# Binding along a strand of the thioesterase THEM4

Let's begin with a phenylalanine. It sits at the end of a β-strand in our target, a bacterial acyl-coenzyme A thioesterase, THEM4, and offers a partner both an aromatic ring and a backbone to pair with. Our starting design, a 63-residue minibinder, lays its third strand alongside that strand, with its helix and tail against the neighboring surface. None of these binders has been made or tested, so every structure and binding effect is a prediction.

Here is the target: MTLERDNYCFACGKDNPRGLKLDISFDAEKASCEYTVPDDLQGWPKITHGGVISTMLDEMMVWAAAGLQKHVVTAELTIRFKKPLPVGKKISLEARILEDKKRIMTAQAKIFDSKDVYAEASGKLIPA

And here is the starting binder: SEKRSYEMTVDFDDRRYTLTAEIEQLGEDDKVVRLKARDENGRPVLPAFFIFLLLDALGFKFS

Predicted complex (target, then binder):
Amino acid sequence: MTLERDNYCFACGKDNPRGLKLDISFDAEKASCEYTVPDDLQGWPKITHGGVISTMLDEMMVWAAAGLQKHVVTAELTIRFKKPLPVGKKISLEARILEDKKRIMTAQAKIFDSKDVYAEASGKLIPA
Amino acid sequence: SEKRSYEMTVDFDDRRYTLTAEIEQLGEDDKVVRLKARDENGRPVLPAFFIFLLLDALGFKFS
Repeated sequence: MTLERDNYCFACGKDNPRGLKLDISFDAEKASCEYTVPDDLQGWPKITHGGVISTMLDEMMVWAAAGLQKHVVTAELTIRFKKPLPVGKKISLEARILEDKKRIMTAQAKIFDSKDVYAEASGKLIPA
Repeated sequence: SEKRSYEMTVDFDDRRYTLTAEIEQLGEDDKVVRLKARDENGRPVLPAFFIFLLLDALGFKFS
């Protein structure tokens, strides 16, 4: 599978009508995004689908690697679902690279607001 | 805490992938999920589309 950036990415592509449209800011320190999950991405009534949460965390980690000028794919994703995230709620997304080793980067990401952390992730990222 | 493991195969774009999930329940709303995928050559690759499909197939509606 060839990974090429365009505007149709499910997570961050602006032209994908079915996409999440994450607008991600990034630099060498971290990637960050503010987002409100659309109502039609629920799993249980009014609660954000776990797959959506996981996709957002994964994408944030890939963008954190881009801040270090690395093109990566995810080899392993570990997610802790700490608290149900209601759809329609404004949240913050943040990711950082913790270690940059020979063939593996490790990353962290979280979804939170001013009061709660809803989910956390760690990932093993490898060159694309 | 209770750990469970799941494995499935998915055919996508004429390639076969093995997907694994390891789930540990830490509390009523508190769980850890570890996801991996490998293509048919054993290469570790977890495309973003598979994350969504795998969690949906396992019934992770997060409520």

Each variant is built on the best design so far, which we'll call the working design, and compared with it.

## The paired strand and the helix

We start with K31R, V32I and I51M. On the binder's strand, Lys31 pairs backbones with the target's Phe81 and Val32 rests on its Arg80. In the binder's helix, Ile51 meets target Ser54, Asp58 and Leu77. The predicted outcome is no real change in binding. These conservative replacements keep the same partners, though the binder's Asp56 loses a hydrogen bond to target His49. We stay with the starting design.

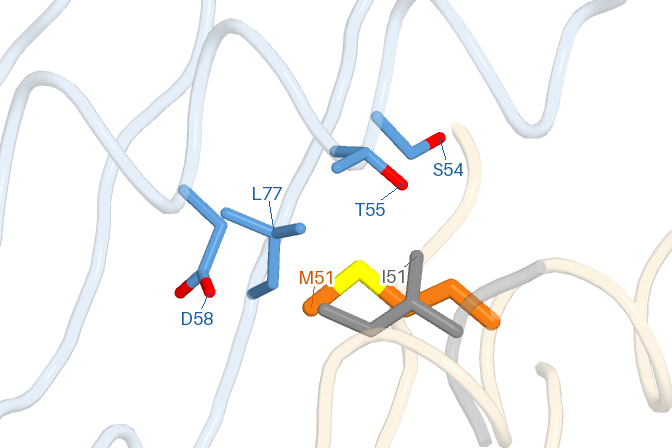
I51M beside target Ser54, Asp58 and Leu77, with the old side chain gray, the new one orange and the target's residues blue. Throughout, dashed lines are the polar contacts of just the one model drawn; only those that persist from model to model count as bonds in the text.

Next come D14G, D30E and L55M. In the binder's loops, Asp14 has no steady partner and Asp30 forms a salt bridge with target Arg80; in its helix, Leu55 covers target Gly51. The combination is predicted to be favorable for binding, and it becomes the working design. Glu30 keeps the bridge and also lies against the arginine, while Met55 reaches target Phe81, which the binder's Phe60 lets go. Longer reach may be the benefit, but we can't credit any one mutation.

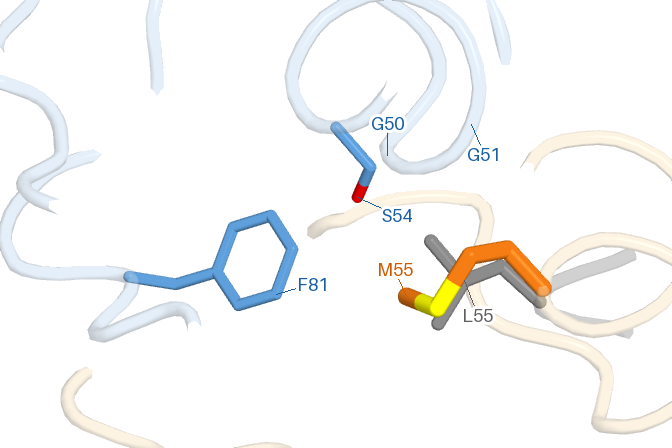
L55M with target Gly50, Gly51, Ser54 and Phe81.

## The loop before the strand, and the tail

Now E30R reverses the charge that faces the target's Arg80. Think of it as a downgrade to predicted binding. The salt bridge goes, and Arg30 only grazes target Phe81 and Lys82. A positive side chain is probably unwelcome beside an arginine and a lysine, so we keep Glu30.

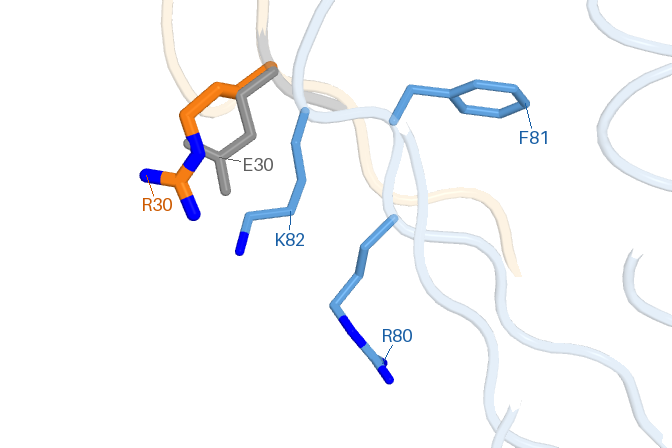
E30R with target Arg80, Phe81 and Lys82.

Next door, D29F replaces a loop aspartate that touches the target's Pro84. Set against the working design, this variant has far superior predicted binding, and we carry it forward. Phe29 spreads across target Phe81, Lys82, Lys83 and Pro84. Why might that help? Rings and the hydrocarbon stems of lysines offer nonpolar surface, which a phenylalanine can cover much better than a small, charged aspartate.

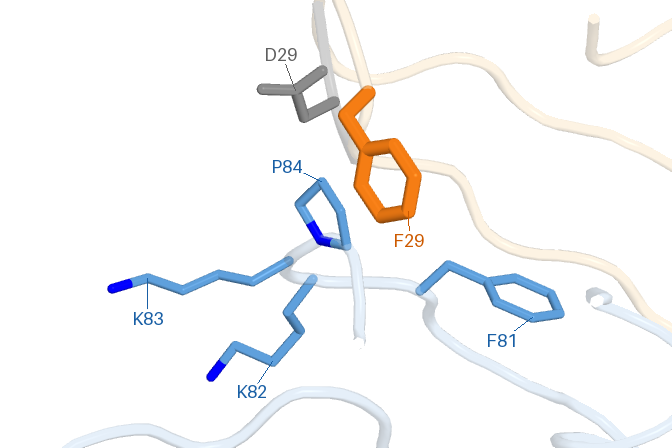
D29F with target Phe81, Lys82, Lys83 and Pro84.

At the tip of the binder's tail, S63Q changes a serine that leans on target Trp44. Given S63Q, we would expect essentially unaltered binding. The glutamine touches target Gly43 instead, apparently an even trade, and Ser63 stays.

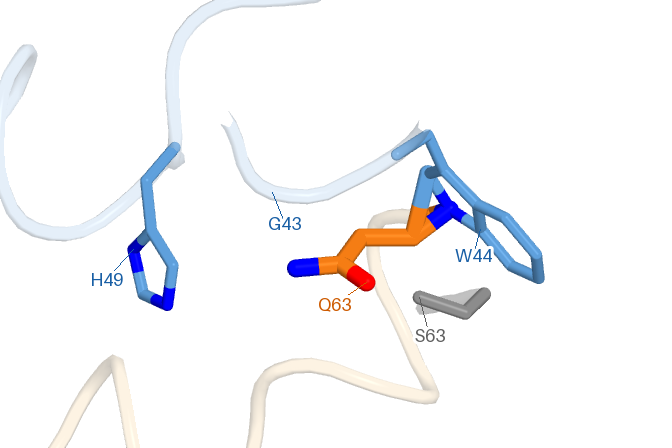
S63Q with target Gly43, Trp44 and His49.

## The loop and the end of the helix

Take F29K, A37N and D56A together. The binder's Phe29 covers the target from Phe81 to Pro84, its strand residue Ala37 brushes target Ala75, and its helix residue Asp56 hydrogen-bonds to target His49. The effect on the binder's predicted hold: far looser. We set the variant aside, with no reliable bound structure to inspect. Losing the ring at 29 is a plausible cause, though either other mutation could contribute.

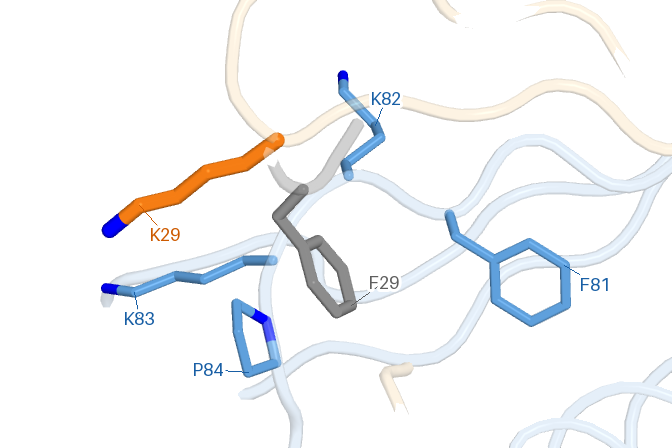
F29K with target Phe81, Lys82, Lys83 and Pro84.

Then we have E30P, F52W and D56P. The binder's Glu30 and Asp56 engage target Arg80 and His49, and its helix residue Phe52 lies over target Gly51. The computed outcome is a large loss of binding, so none is kept. Again the binder can't be placed with confidence. The prolines remove both carboxylates and may strain the backbone, and tryptophan may crowd the target's helix.

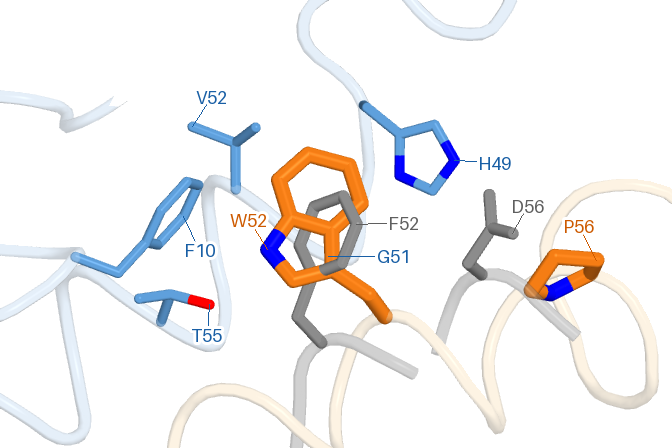
F52W and D56P with target Phe10, His49, Gly51, Val52 and Thr55.

## The middle of the strand, and the tail

V33L alters a strand valine that pairs backbones with the target's Ile79 and touches its Phe81. The mutation is predicted to be unfavorable for binding, and Val33 stays. Leucine makes the same contacts, so they don't explain the result. Valine's greater preference for strands is one possibility.

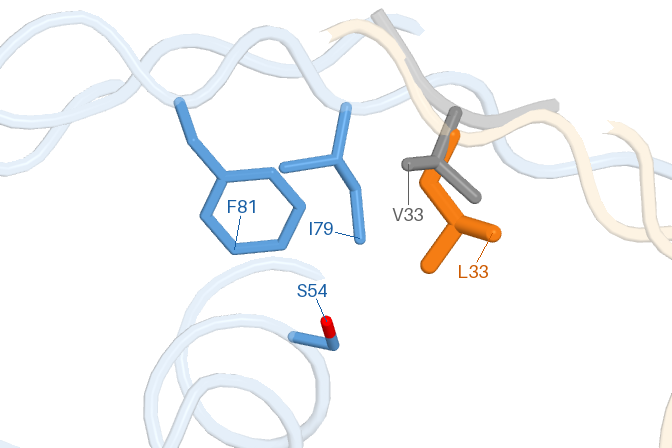
V33L with target Ser54, Ile79 and Phe81.

The same valine changes in V33W, P44F and I51H. The binder's loop residue Pro44 skims target Ala75 and Ile126, and its Ile51 still meets target Ser54, Asp58 and Leu77. Think of this set as neutral for predicted binding; we don't adopt it. Trp33 extends to target Gly50, Gly51 and Ser54, His51 hydrogen-bonds to target Ser54 and Asp58, and Phe44 stays peripheral. Losses may offset those gains, since the binder's Phe52 leaves target Gly51 and its Met55 leaves target Phe81.

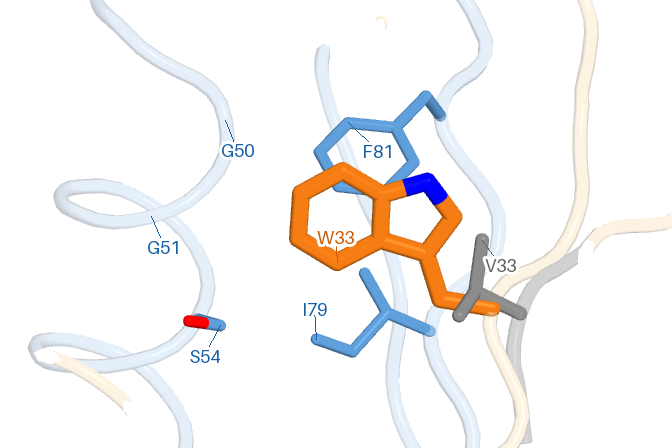
V33W with target Gly50, Gly51, Ser54, Ile79 and Phe81.

Back in the tail, F62G removes a ring that by now only grazes target Trp44. Compared with the working design, the variant's modelled binding is indistinguishable, so Phe62 remains. The glycine lightly brushes target Trp44, Ile47, Thr48 and Gly50. The ring seems to contribute little here.

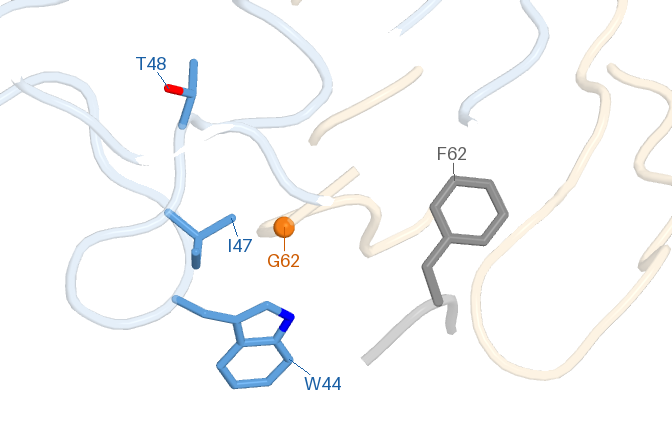
F62G with target Trp44, Ile47 and Thr48, the old binder laid onto the new pose.

V32T puts a hydroxyl on the strand residue resting against target Arg80. Given V32T, expected binding is about the same, and we keep the valine. Thr32 makes only glancing contact with target Thr78, Ile79 and Arg80. Its similar branched shape may support the strand equally well.

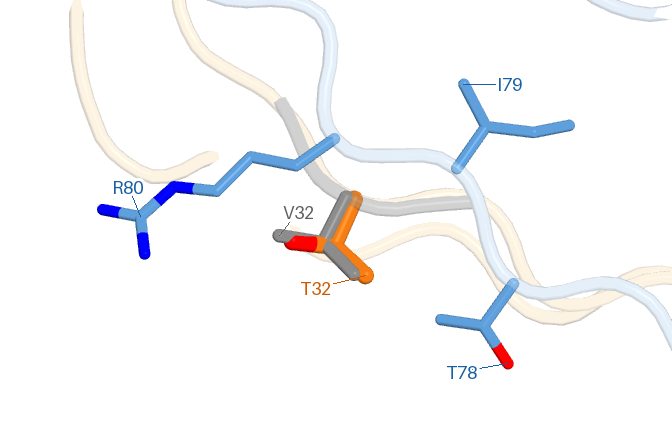
V32T with target Thr78, Ile79 and Arg80.

## The strand and the loop before the helix

Consider R34E, L46Q and A48L. The binder's Arg34 lies against target Thr78, its loop residue Leu46 nestles against target Thr74 with a backbone hydrogen bond, and its helix residue Ala48 just reaches target Asp58. What happens to the predicted hold? It is far looser, and we discard the variant. No dependable placement emerges, so we can only suggest causes: a new negative charge near target Glu76, a lost nonpolar side chain at 46, or crowding at 48.

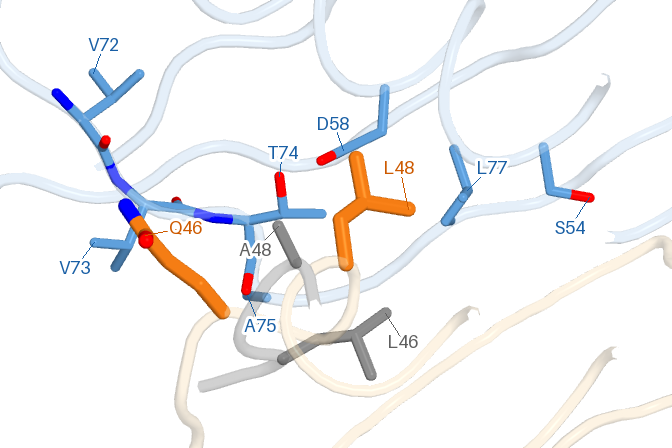
L46Q and A48L, laid onto the earlier design's pose, with target Ser54, Asp58, Thr74 and Leu77.

In E30K, V45Y and D56P, the binder's partners for target Arg80 and His49 change along with Val45, a loop residue that skims target Val73 through Ala75. The predicted outcome is a large loss of binding, and we leave it behind. Tyr45 settles against target Val73, but Lys30 trades the salt bridge for contact with target Lys82, and Pro56 touches the histidine without a hydrogen bond. The charge reversal probably contributes, as it seems to in E30R.

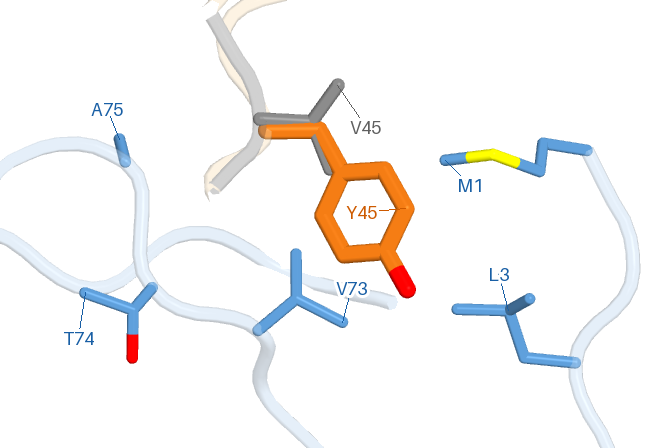
V45Y with target Met1, Leu3, Val73, Thr74 and Ala75.

Now E30Y, V33A and R34K change the side chains that meet target Arg80, Phe81 and Thr78, respectively. The set is computed to be strongly unfavorable for binding and is dropped. Tyr30 touches target Arg80 and Lys82 without a salt bridge, Ala33 keeps its backbone pairing but loses the phenylalanine, and Lys34 turns to target Glu76. The binder's Phe29 also loses much of its footing, which suggests that it depends on its neighbors.

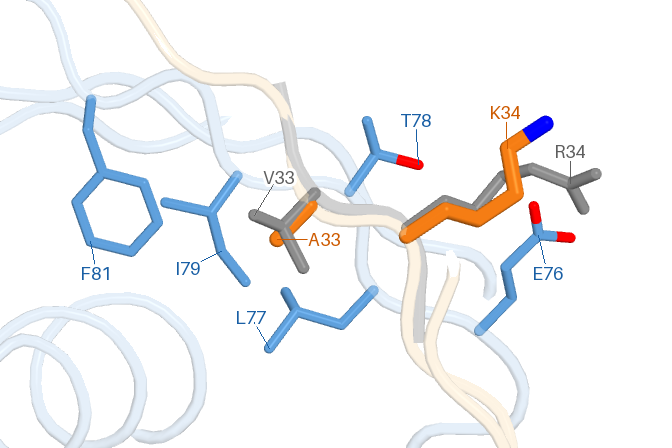
V33A and R34K with target Glu76, Thr78, Ile79 and Phe81.

L46A, on its own, trims the loop leucine that meets target Thr74. Think of it as a downgrade to modelled binding; Leu46 stays. Ala46 hardly reaches target Val73 and Thr74, the backbone hydrogen bond goes, and the binder's Ile51 slips off target Asp58 and Leu77. The leucine probably helps seat both loop and helix.

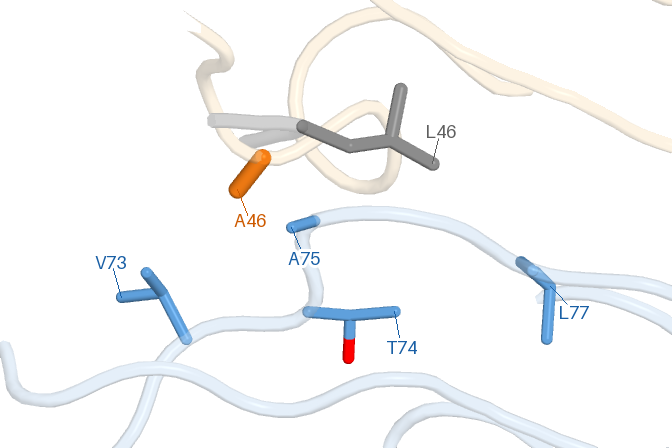
L46A with target Val73, Thr74, Ala75 and Leu77.

## The helix, tail and flanking loops

Here are K36T, F52M and F62G. The binder's strand residue Lys36 lies against target Glu76, its Phe52 covers target Gly51, and its Phe62 grazes target Trp44. Set against the working design, this variant has superior predicted binding and takes its place. Thr36 and Met52 keep the same partners and Gly62 makes only light contact, so the contacts offer no clear explanation. F62G alone is neutral, which points toward the other mutations or the combination. Threonine suits strands, and flexible methionine may fit more easily over a glycine.

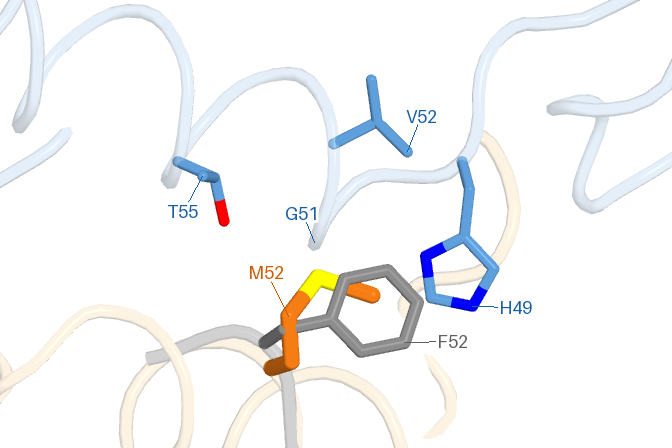
F52M with target His49, Gly51, Val52 and Thr55.

We move to V32T, L53I and S63Q. The binder's Val32 rests on target Arg80, its helix residue Leu53 has no steady partner, and its Ser63 now touches target Phe81. Given these mutations, we would expect diminished binding, so we pass. Thr32 loosens its contact with the arginine, Gln63 touches target Phe81 and Pro84, and the binder's Phe29 loses Phe81. V32T and S63Q are each neutral in the previous working design, so perhaps isoleucine disturbs the helix, or the repositioned tail now competes with Phe29.

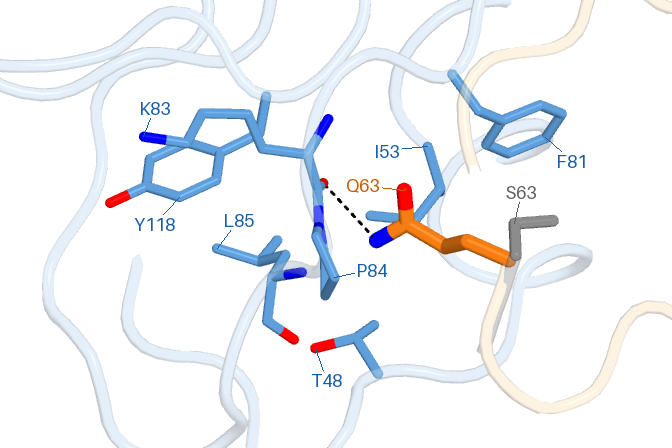
S63Q with target Phe81, Lys83, Pro84 and Leu85.

Next are L46Q, I51Y and K61V. The binder's Leu46 holds target Thr74, and its Ile51 meets target Ser54, Asp58 and Leu77. In its tail, Lys61 makes a backbone hydrogen bond with target Gly43 and leans on target Trp44. The effect on the predicted hold: far looser, and we keep none of them. Gln46 and Tyr51 both hydrogen-bond to target Asp58, and Val61 touches target Gly43 and His49, but the backbone-to-backbone bonds at 46 and 61 are gone. The new polar contacts may not repay that loss and the cost of shedding water.

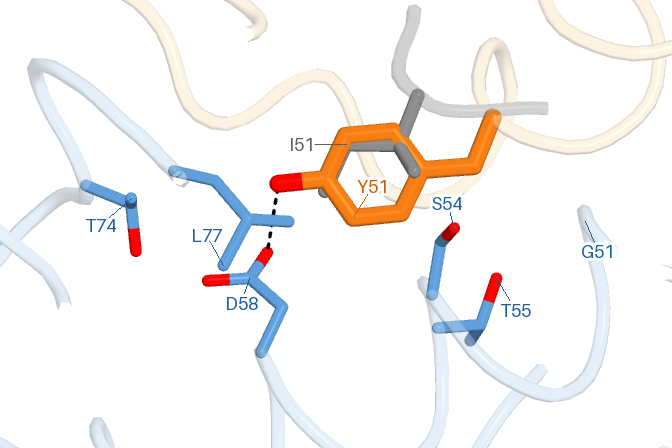
I51Y with target Ser54, Thr55, Asp58 and Leu77.

Now take Y17W, L26Q and E30D. Tyr17, on the binder's second strand, brushes target Met1; its loop residues Leu26 and Glu30 meet target Arg80, one faintly and the other through the salt bridge. The predicted outcome is a large loss of binding, and the working design stands. Trp17 and Gln26 make no steady contact. Asp30 keeps the bridge, yet the binder's Phe29 comes away from target Phe81, Lys82 and Lys83. A shifted loop is a likely cause, though we can't say which mutation shifts it.

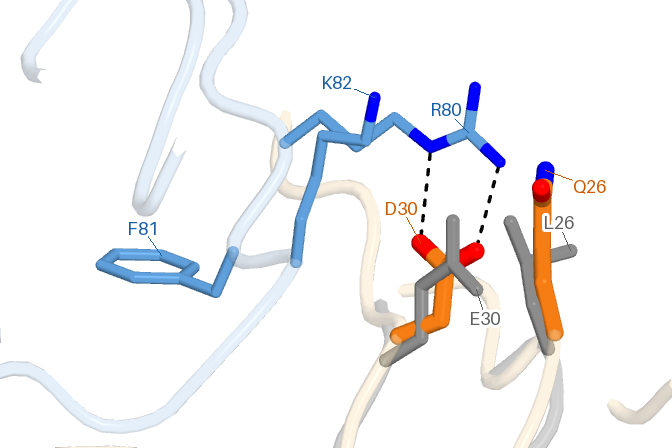
E30D and L26Q with target Arg80, Phe81 and Lys82.

## The whole interface

The best design overall carries D14G, D29F, D30E, K36T, F52M, L55M and F62G. It is predicted to bind far better than the starting design, and its interface is modelled with confidence.

Here is its sequence: SEKRSYEMTVDFDGRRYTLTAEIEQLGEFEKVVRLTARDENGRPVLPAFFIMLLMDALGFKGS

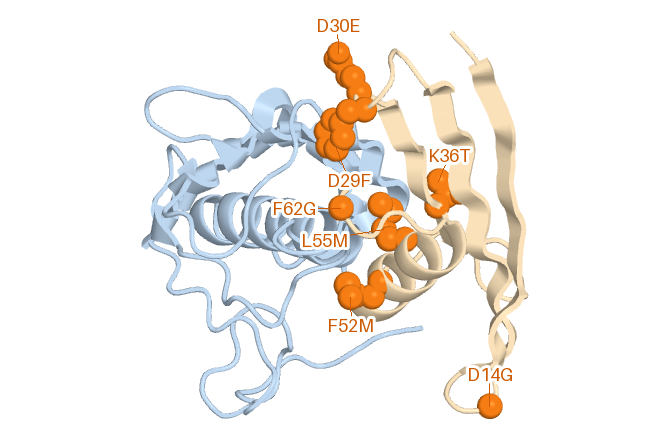
The final complex, with the target pale blue, the binder pale orange and the side chains that differ from the start as orange spheres.

So what does this target want? The predictions favor a binder strand whose positions 31, 33 and 35 pair with the backbone of target Phe81, Ile79 and Leu77. Just before that strand, they favor a phenylalanine at 29 to cover the target from Phe81 to Pro84, the clearest gain from a single mutation. Beside it they favor an acidic residue at 30, here glutamate, facing target Arg80. Valine is preferred to leucine at 33, and leucine to alanine at 46, against target Thr74.

On the binder's helix, the favored design places isoleucine at 51 against target Ser54, Asp58 and Leu77, and methionines at 52 and 55 over target Gly51, although these positions change only alongside other mutations. Its tail holds target Gly43 through the backbone at 61 and appears to need no ring at 62.

The predictions argue against a positive charge at 30 and against combinations that dislodge Phe29. With less certainty, they also disfavor proline at 56 and glutamine at 46. Added contacts alone don't ensure better predicted binding, so whenever a side chain gains a partner, check what its neighbors give up.